Scientist: How does a helical binder grip a surface crowded with acidic side chains and exposed loop backbone? That is the problem posed by this site on a bacterial nucleotidyltransferase domain-containing protein.

The target is: MAATLTRDVEEVRRIVLDALRGQAARVFLFGSYARGEARPTSDIDVAILPVAPLTRGTLSLLRERLEESSVASEVDLVDLSDADEALRARVFQEGIEWSASGSV

Our starting minibinder, 85 residues long, is: HLSLEERLERLRERQIAIRMKKAQILADRVGLTKKQKKKLAEEGKSILKEFKEKIKTQNRPEIYESVREFLRKMKKLIEKIAEEN

Structure prediction before any mutation:
């Protein structure tokens, strides 16, 4: 993909991981960006799987930070704890995990 | 120290500026021609006007909801213009 789209994904990763610092959650990039099929207008799909309850307000503040950021693409944050099985399976099958990035 | 009303007005102004900038970035990425960008500016005026009017009375969470709606509408317009010959 274009270098600009890659920079957007890297910025989203930085923002999301910073917002979740110190909290027990797994984070996945999925959808067209994870499949390498993203277009300039594609949403950046991010899934969050809380392993323990997130601090109150974490997701709402994260959404605000993304809206205020330089990232032009819309970011679609999905809370996997409320997702149906089909969506969870898709994320686990095609997703690129960010929250374990230090091991890979 | 800014009052709540002053902070909300600054938020409204910032969101308008950010949304215009992001729409321009998307138009550039899609490869709109100069003529197509002029058409985007013309047809996008009503979408921007509606957004500005809506957020005048909204609180912080409502403003962010309207921001998402604006982005959706602008993205659809950009895609429509890009498909025209």
């Amino acid at each position: 993909m274009a270098a600009t789209l890659t920079r957007d994904v890297e910025e989203v990763r930085r923002i999301v991981l910073d917002a979740l610092r110190g909290q027990a959650a797994r984070v996945f990039l999925f959808g067209s960006y994870a499949r390498g099929e993203a277009r300039p207008t594609s949403d950046i799909d991010v899934a969050i799987l809380p392993v323990a309850p997130l601090t109150r307000g974490t997701l709402s503040l994260l959404r605000e930070r993304l809206e205020e950021s330089s990232v032009a693409s819309e970011v679609d944050l999905v809370d996997l704890s409320d997702a149906d099985e089909a969506l969870r399976a898709r994320v686990f099958q095609e997703g690129i995990e960010w929250s374990a990035s230090g091991s890979v | 120290h800014l009052s709540l009303e002053e902070r909300l007005e600054r938020l409204r102004e910032r969101q308008i500026a950010i949304r215009m900038k992001k729409a321009q970035i998307l138009a550039d990425r899609v490869g709109l021609t100069k003529k197509q960008k002029k058409k985007l500016a013309e047809e996008g005026k009503s979408i921007l006007k509606e957004f500005k009017e809506k957020i005048k009375t909204q609180n912080r969470p409502e403003i962010y909801e309207s921001v998402r709606e604006f982005l959706r509408k602008m993205k659809k317009l950009i895609e429509k213009i890009a498909e025209e010959n």

Colleague: All structures and binding effects here are predictions from scoring modelled interfaces, not measurements. The binder's first and third helices face the target's acidic stretch from Glu64 to Glu74 and its loop around Thr41. Each round edits the incumbent, the best binder so far.

Scientist: Round one makes E50D, V67A and R68K. Only Val67 reaches the target, grazing its Glu67.

Colleague: The calculation strongly favors this set, making it the incumbent. Lys68 now rests against target Glu67, while binder Tyr64 gains contact with target Glu68 and binder Arg72 pairs with target Glu74. The third helix may sit better, though no single edit can claim credit.

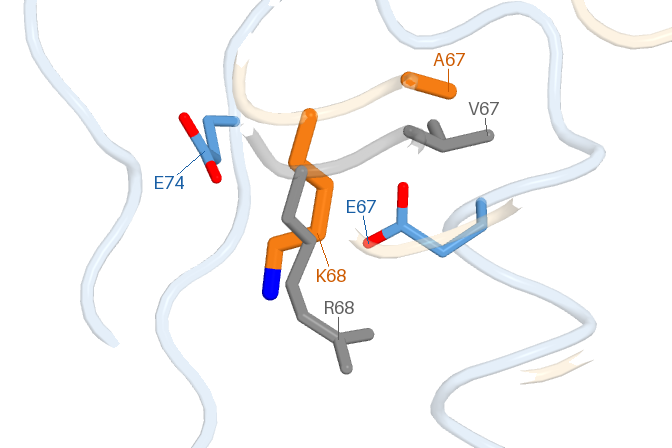
R68K and V67A near target Glu67 and Glu74, with old side chains gray, new ones orange and target residues blue. Throughout, dashed lines are the polar contacts of just the one model drawn; the discussion ignores those that don't recur across predictions.

Scientist: Next come I18R, K75N and E79T. Ile18 lies against target Glu68, Lys75 and Glu79 hydrogen-bond to target Thr41, and Lys75 also pairs with target Asp43.

Colleague: The result is far inferior by the score. Arg18 adds a bond to target Glu68's backbone, but Asn75 forfeits the salt bridge and Thr79 hardly reaches target Thr41. Loosening that loop probably outweighs the gain.

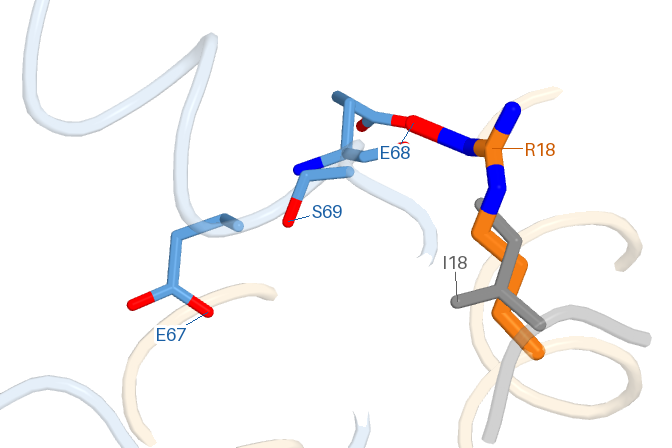
I18R beside target Glu67, Glu68 and Ser69.

Scientist: What about I25T, Y64E and E79D? Ile25 touches target Ala72, Tyr64 covers target Glu64, Glu67 and Glu68, and Glu79 holds target Thr41.

Colleague: They are heavily disfavored by the calculation, with no reliable placement of the binder. Putting a carboxylate among glutamates at binder position 64 is a plausible cause.

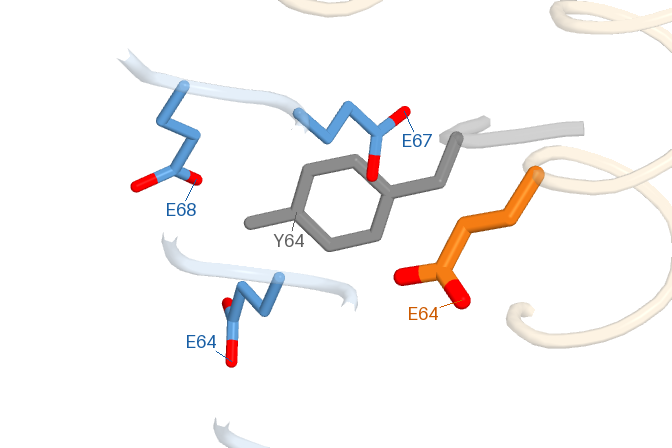
Y64E among target Glu64, Glu67 and Glu68.

Scientist: Round four brings L11F, R14Y and L26K. Leu11 brushes target Glu68, Arg14 forms a salt bridge with it, and Leu26 meets target Ala72.

Colleague: By the score, this is much inferior, and its docking is uncertain. I suspect the loss of a charge pair and a nonpolar contact.

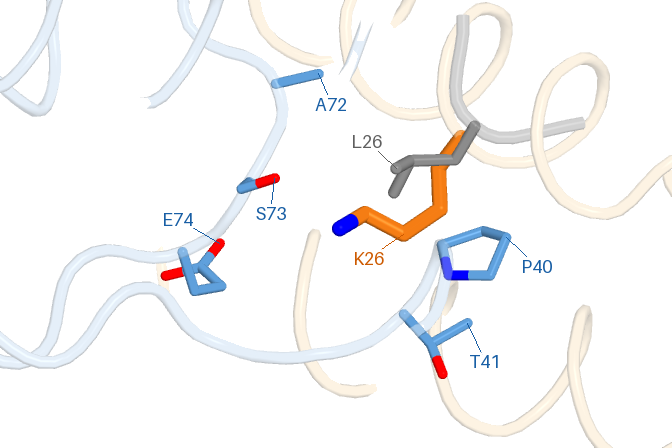
L26K near target Pro40, Thr41, Ala72, Ser73 and Glu74.

Scientist: And Q15H, R29G and K75Y? Gln15 hydrogen-bonds to target Glu68, while Arg29 and Lys75 pair with target Asp8 and Asp43, respectively.

Colleague: The calculation strongly disfavors them and finds no dependable arrangement. Removing those positive charges likely matters, and glycine may also weaken the helix.

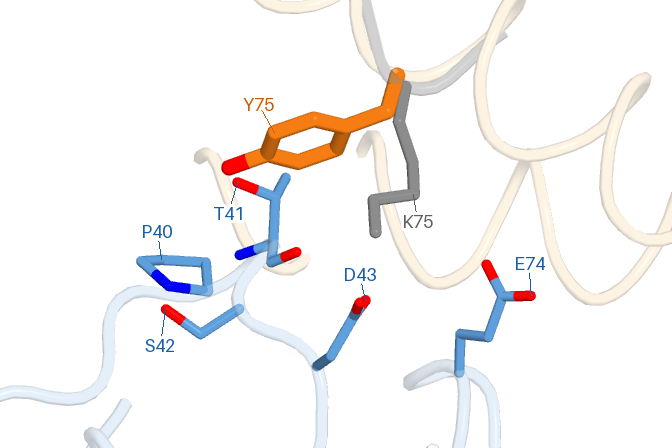
K75Y, overlaid on the earlier design's pose, near target Pro40, Thr41, Asp43 and Glu74.

Scientist: Then we have R19Y, K22R and V30L. Arg19 pairs with target Glu67, and Val30 skims target Pro40 and Thr41. Lys22 bonds to the backbone of target Ser69 and Val71 and lies against Val71 and Ala72.

Colleague: That combination is inferior by the score. Tyr19 bonds to target Glu67 and Leu30 meets target Pro40. Arg22 keeps the backbone bonds but loses the packing against target Val71, and binder Arg14, Gln15 and Ile18 lose contacts with target Glu68. Bulkier residues may displace the first helix.

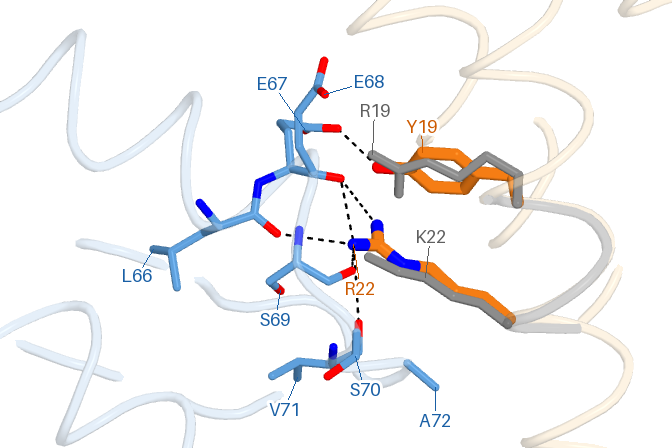
K22R and R19Y along target Leu66 through Ala72.

Scientist: Round seven is I18V, L26M and K75R. The old residues contact target Glu68, Ala72, and Thr41 with Asp43, respectively.

Colleague: It is disfavored by a wide margin. Val18 leaves target Glu68, and Met26 makes only glancing contacts. Arg75 pairs with target Asp43 and Glu74 but releases Thr41. Preserving charge apparently cannot make up for poorer fit.

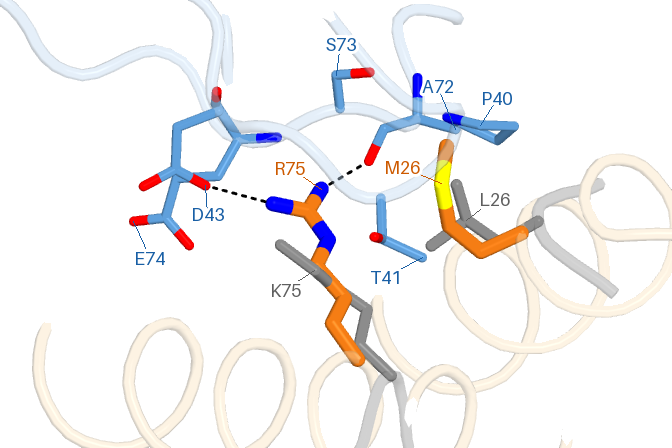
K75R and L26M near target Thr41, Asp43, Ala72 and Glu74.

Scientist: How do R19V, I25V and E65D fare? Arg19 holds target Glu67 by side chain and backbone, Ile25 touches target Ala72, and Glu65 has no lasting partner.

Colleague: This variant is superior by the score and becomes the incumbent. Val19 and Asp65 make no persistent contact, while Val25 still meets target Ala72. Binder Lys22 picks up target Glu67's backbone, and binder Arg29 reaches target Leu5. The lost salt bridge seems dispensable, perhaps because the helix settles differently.

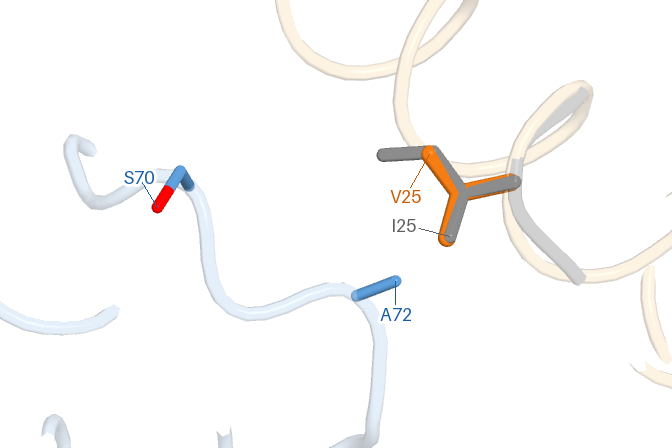
I25V beside target Ser70 and Ala72.

Scientist: Now take R60V, A67K and E79T. Arg60 pairs with target Glu64, Ala67 grazes target Glu67, and Glu79 bonds to target Thr41.

Colleague: The calculation weighs heavily against them. Lys67 gains a salt bridge to target Glu67, but Val60 and Thr79 give up their bonds, and binder Lys22 loses much of its hold on the target loop. The new lysine may compete with it.

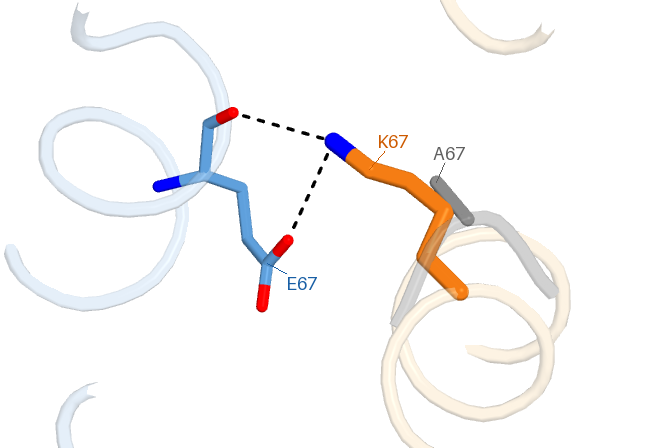
A67K next to target Glu67.

Scientist: Round ten combines R14L, I18L, K22R and R72H. Arg14 and Ile18 contact target Glu68, Lys22 grips the target loop around Val71, and Arg72 pairs with target Glu74.

Colleague: It comes out far inferior by the score. Leu18 keeps its contact, but Leu14 and His72 lose their salt bridges, and Arg22 again misses the packing against target Val71. New charge pairs elsewhere apparently fail to compensate.

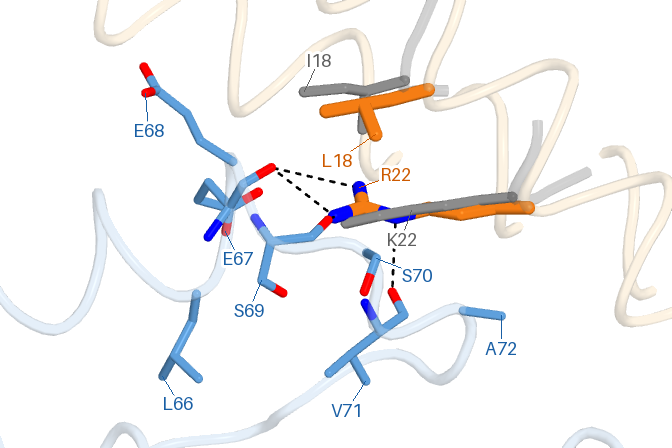
K22R and I18L along target Leu66 through Ala72.

Scientist: What happens with R29N, R60G and K75P? The old residues pair with target Asp8, Glu64 and Asp43, in that order.

Colleague: They are strongly disfavored, and the model cannot place the binder with confidence. Each removes a positive charge, and proline probably disrupts the third helix too.

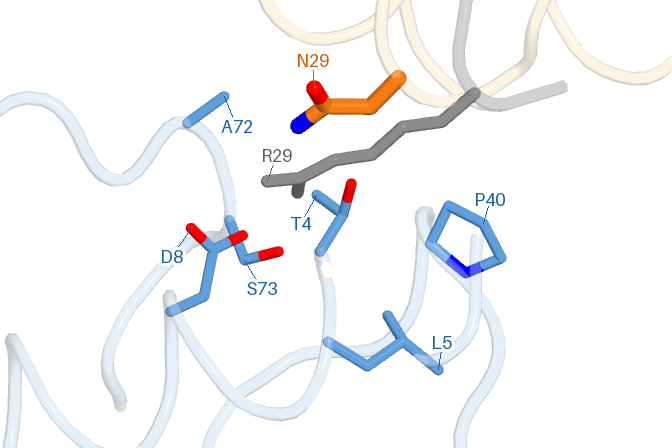
R29N near target Thr4, Leu5, Asp8 and Ala72.

Scientist: Consider Y64D, A67I and K68N. Tyr64 spans target Glu64, Glu67 and Glu68, bonding to the last. Ala67 brushes target Glu67, and Lys68 leans on it.

Colleague: The score rates this far inferior. Ile67 meets target Glu67, but Asn68 disengages and Asp64 sits close to target Glu64 and Glu67. Repulsion between like charges likely contributes.

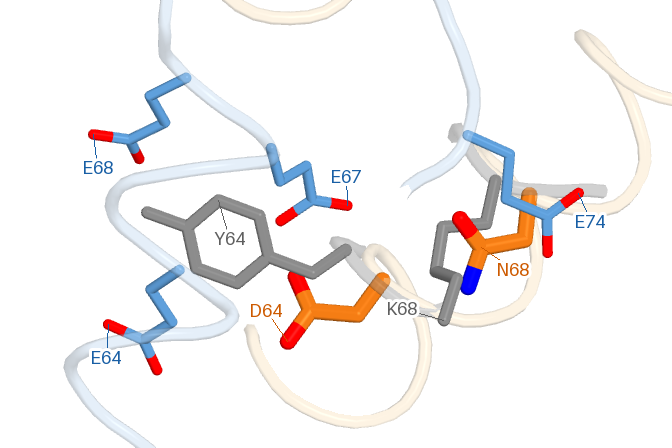
Y64D and K68N facing target Glu64, Glu67, Glu68 and Glu74.

Scientist: Round thirteen has R14K, K22R, V30Y and R72F. Arg14 and Arg72 pair with target Glu68 and Glu74, Lys22 holds the target's loop backbone, and Val30 skims target Pro40 and Thr41.

Colleague: The calculation disfavors it sharply, leaving no trustworthy geometry to interpret. Arg22 keeps appearing in losing sets, though never alone.

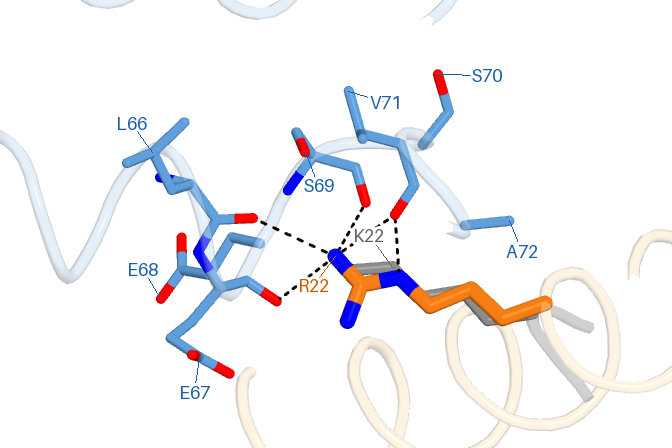
K22R beside target Leu66 through Ala72.

Scientist: And E13Q, Q15L, I55T and L71H? Only Gln15 has a steady partner, hydrogen-bonding to target Glu68.

Colleague: These are favored by the calculation and carried forward as the incumbent. Leu15 gives up that bond, and Gln13 and Thr55 stay uninvolved. His71 bonds to target Glu67 and the Ala72 backbone and rests against Glu74. Binder Lys68 now engages target Asp76 and the Val75 backbone, and binder Lys22 adds target Leu66's backbone. A ring that can donate and accept hydrogen bonds plausibly suits this polar spot, but its effect isn't isolated.

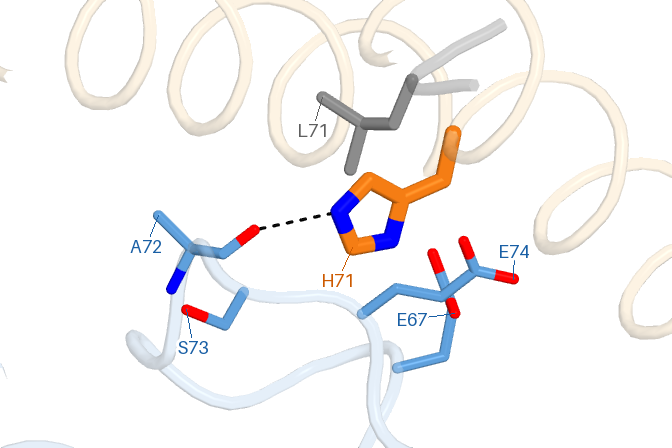
L71H among target Glu67, Ala72, Ser73 and Glu74.

Scientist: Next are R14K, K22H, K68F and K75N. Arg14 pairs with target Glu68, Lys22 holds the target's loop backbone, Lys68 bridges target Glu74 and Asp76, and Lys75 bridges target Asp43 and Glu74.

Colleague: This design is much inferior by the score, with no convincing docked structure. Replacing those lysines probably strips away too much complementary charge and hydrogen bonding.

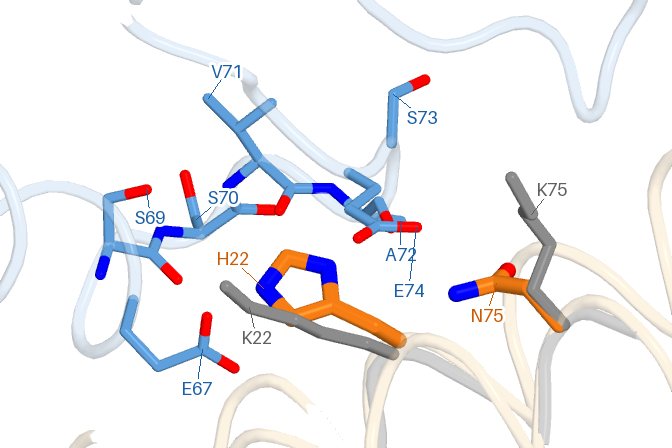
K22H and K75N, overlaid on the earlier design's pose, near target Glu67 and Ser69 through Glu74.

Scientist: Round sixteen makes Y64K, A67G and E79N. Tyr64 contacts target Glu64 and Glu68, Ala67 grazes target Glu67, and Glu79 bonds to target Thr41.

Colleague: It is strongly disfavored by the calculation. Lys64 pairs with target Glu64 and Asn79 retains target Thr41, but binder Lys68 loses its bonds to target Glu74, Val75 and Asp76. Opposite charge may be no substitute for tyrosine's broad ring, and glycine could loosen the helix.

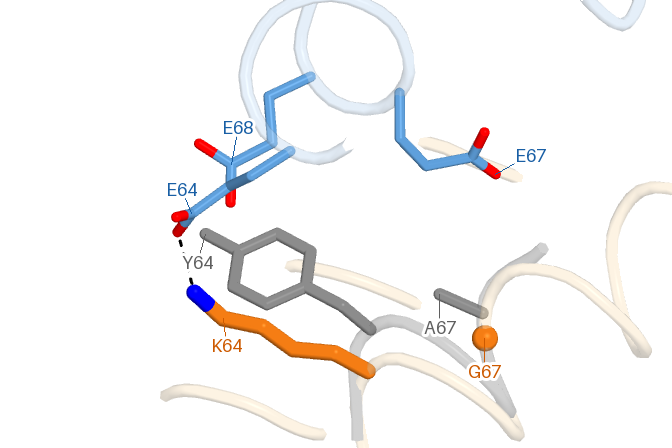
Y64K and A67G facing target Glu64, Glu67 and Glu68.

Scientist: What of L11V, Y64S and R72N? Leu11 brushes target Glu68, Tyr64 bonds to it and covers target Glu64, and Arg72 lies against target Glu74.

Colleague: By the score, they are far inferior. Val11 and Asn72 withdraw, and Ser64 bonds to target Glu67 while binder His71 loses that partner. A hydroxyl without the ring seems insufficient.

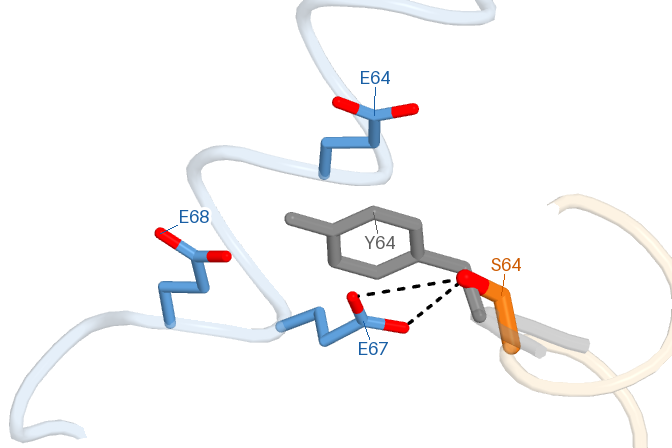
Y64S near target Glu64, Glu67 and Glu68.

Scientist: Then come Q13E, V19Q and E69K. Val19 skims target Glu67, and the others have no regular contact.

Colleague: The score is essentially level, so the incumbent stays. Gln19 bonds to target Glu67 and binder Arg72 pairs with target Asp76, while Glu13 and Lys69 remain uninvolved. The contacts don't explain why these additions bring no gain.

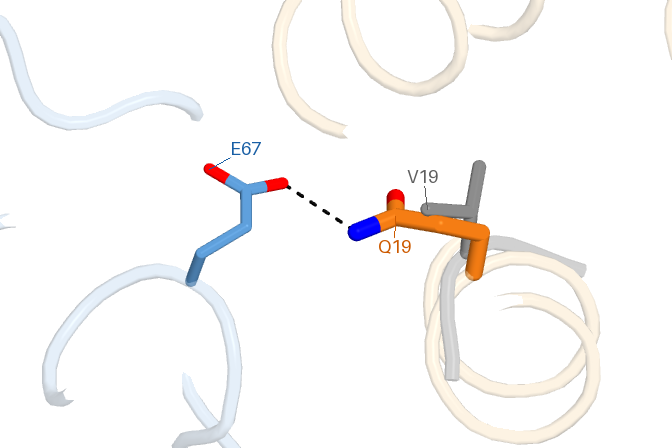
V19Q beside target Glu67.

Scientist: Round nineteen is L11V, V19L, L26F and E79S. Leu11 and Val19 graze target Glu68 and Glu67, Leu26 meets target Ala72, and Glu79 bonds to target Thr41.

Colleague: The calculation disfavors it. Val11 loses touch, Leu19 changes little, and Phe26 trades target Ala72 for Pro40 and Thr41. Ser79 looks too short to hold target Thr41, and binder Lys75 loses target Glu74. Those losses probably outweigh the new packing.

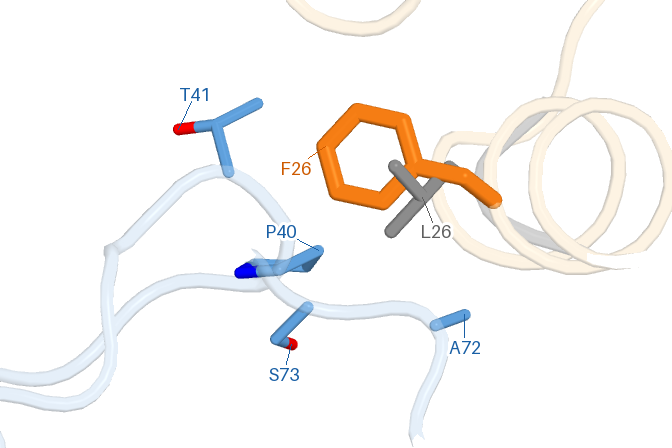
L26F near target Pro40, Thr41, Ala72 and Ser73.

Scientist: Which design stands best overall?

Colleague: The one from round fourteen, which also carries the edits of rounds one and eight. It is far superior to the start by the score, and its interface is predicted with confidence.

Its sequence is: HLSLEERLERLRQRLIAIVMKKAQVLADRVGLTKKQKKKLAEEGKSILKDFKEKTKTQNRPEIYDSAKEFHRKMKKLIEKIAEEN

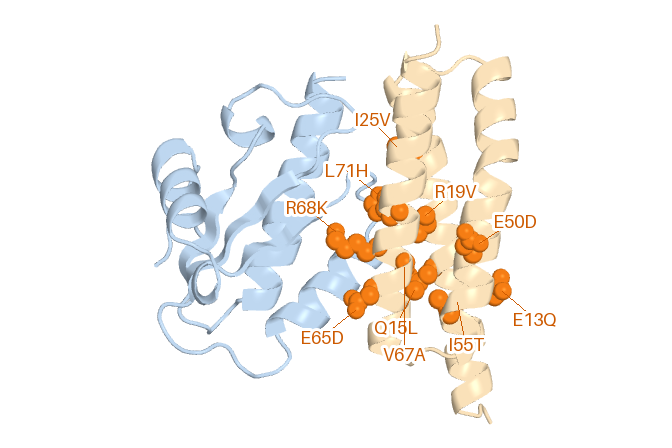
The final complex, with the target pale blue, the binder pale orange and side chains that differ from the start as orange spheres.

Scientist: So what does this target want from a binder?

Colleague: The predictions favor well-placed positive charge, though grouped edits leave each position's share uncertain. On the binder's first helix, they favor Lys22 for the backbone of the target loop around Val71, Arg14 for target Glu68 and Arg29 for target Asp8. Aliphatic Ile18 covers target Glu68, and Val25 and Leu26 cover target Ala72.

On the third helix, they favor Arg60 and aromatic Tyr64 against target Glu64, and His71 between target Glu67 and Glu74. Binder Lys68, Arg72 and Lys75 serve the patch of target Asp43, Glu74 and Asp76, while binder Glu79 supplies the reach to hydrogen-bond with target Thr41.

The predictions argue against acids or other substitutes for binder Tyr64, swapping Lys22 or Lys75 even for arginine, and putting glycine or proline in the contacting helices. Above all, avoid adding a salt bridge at the expense of existing backbone bonds and close packing.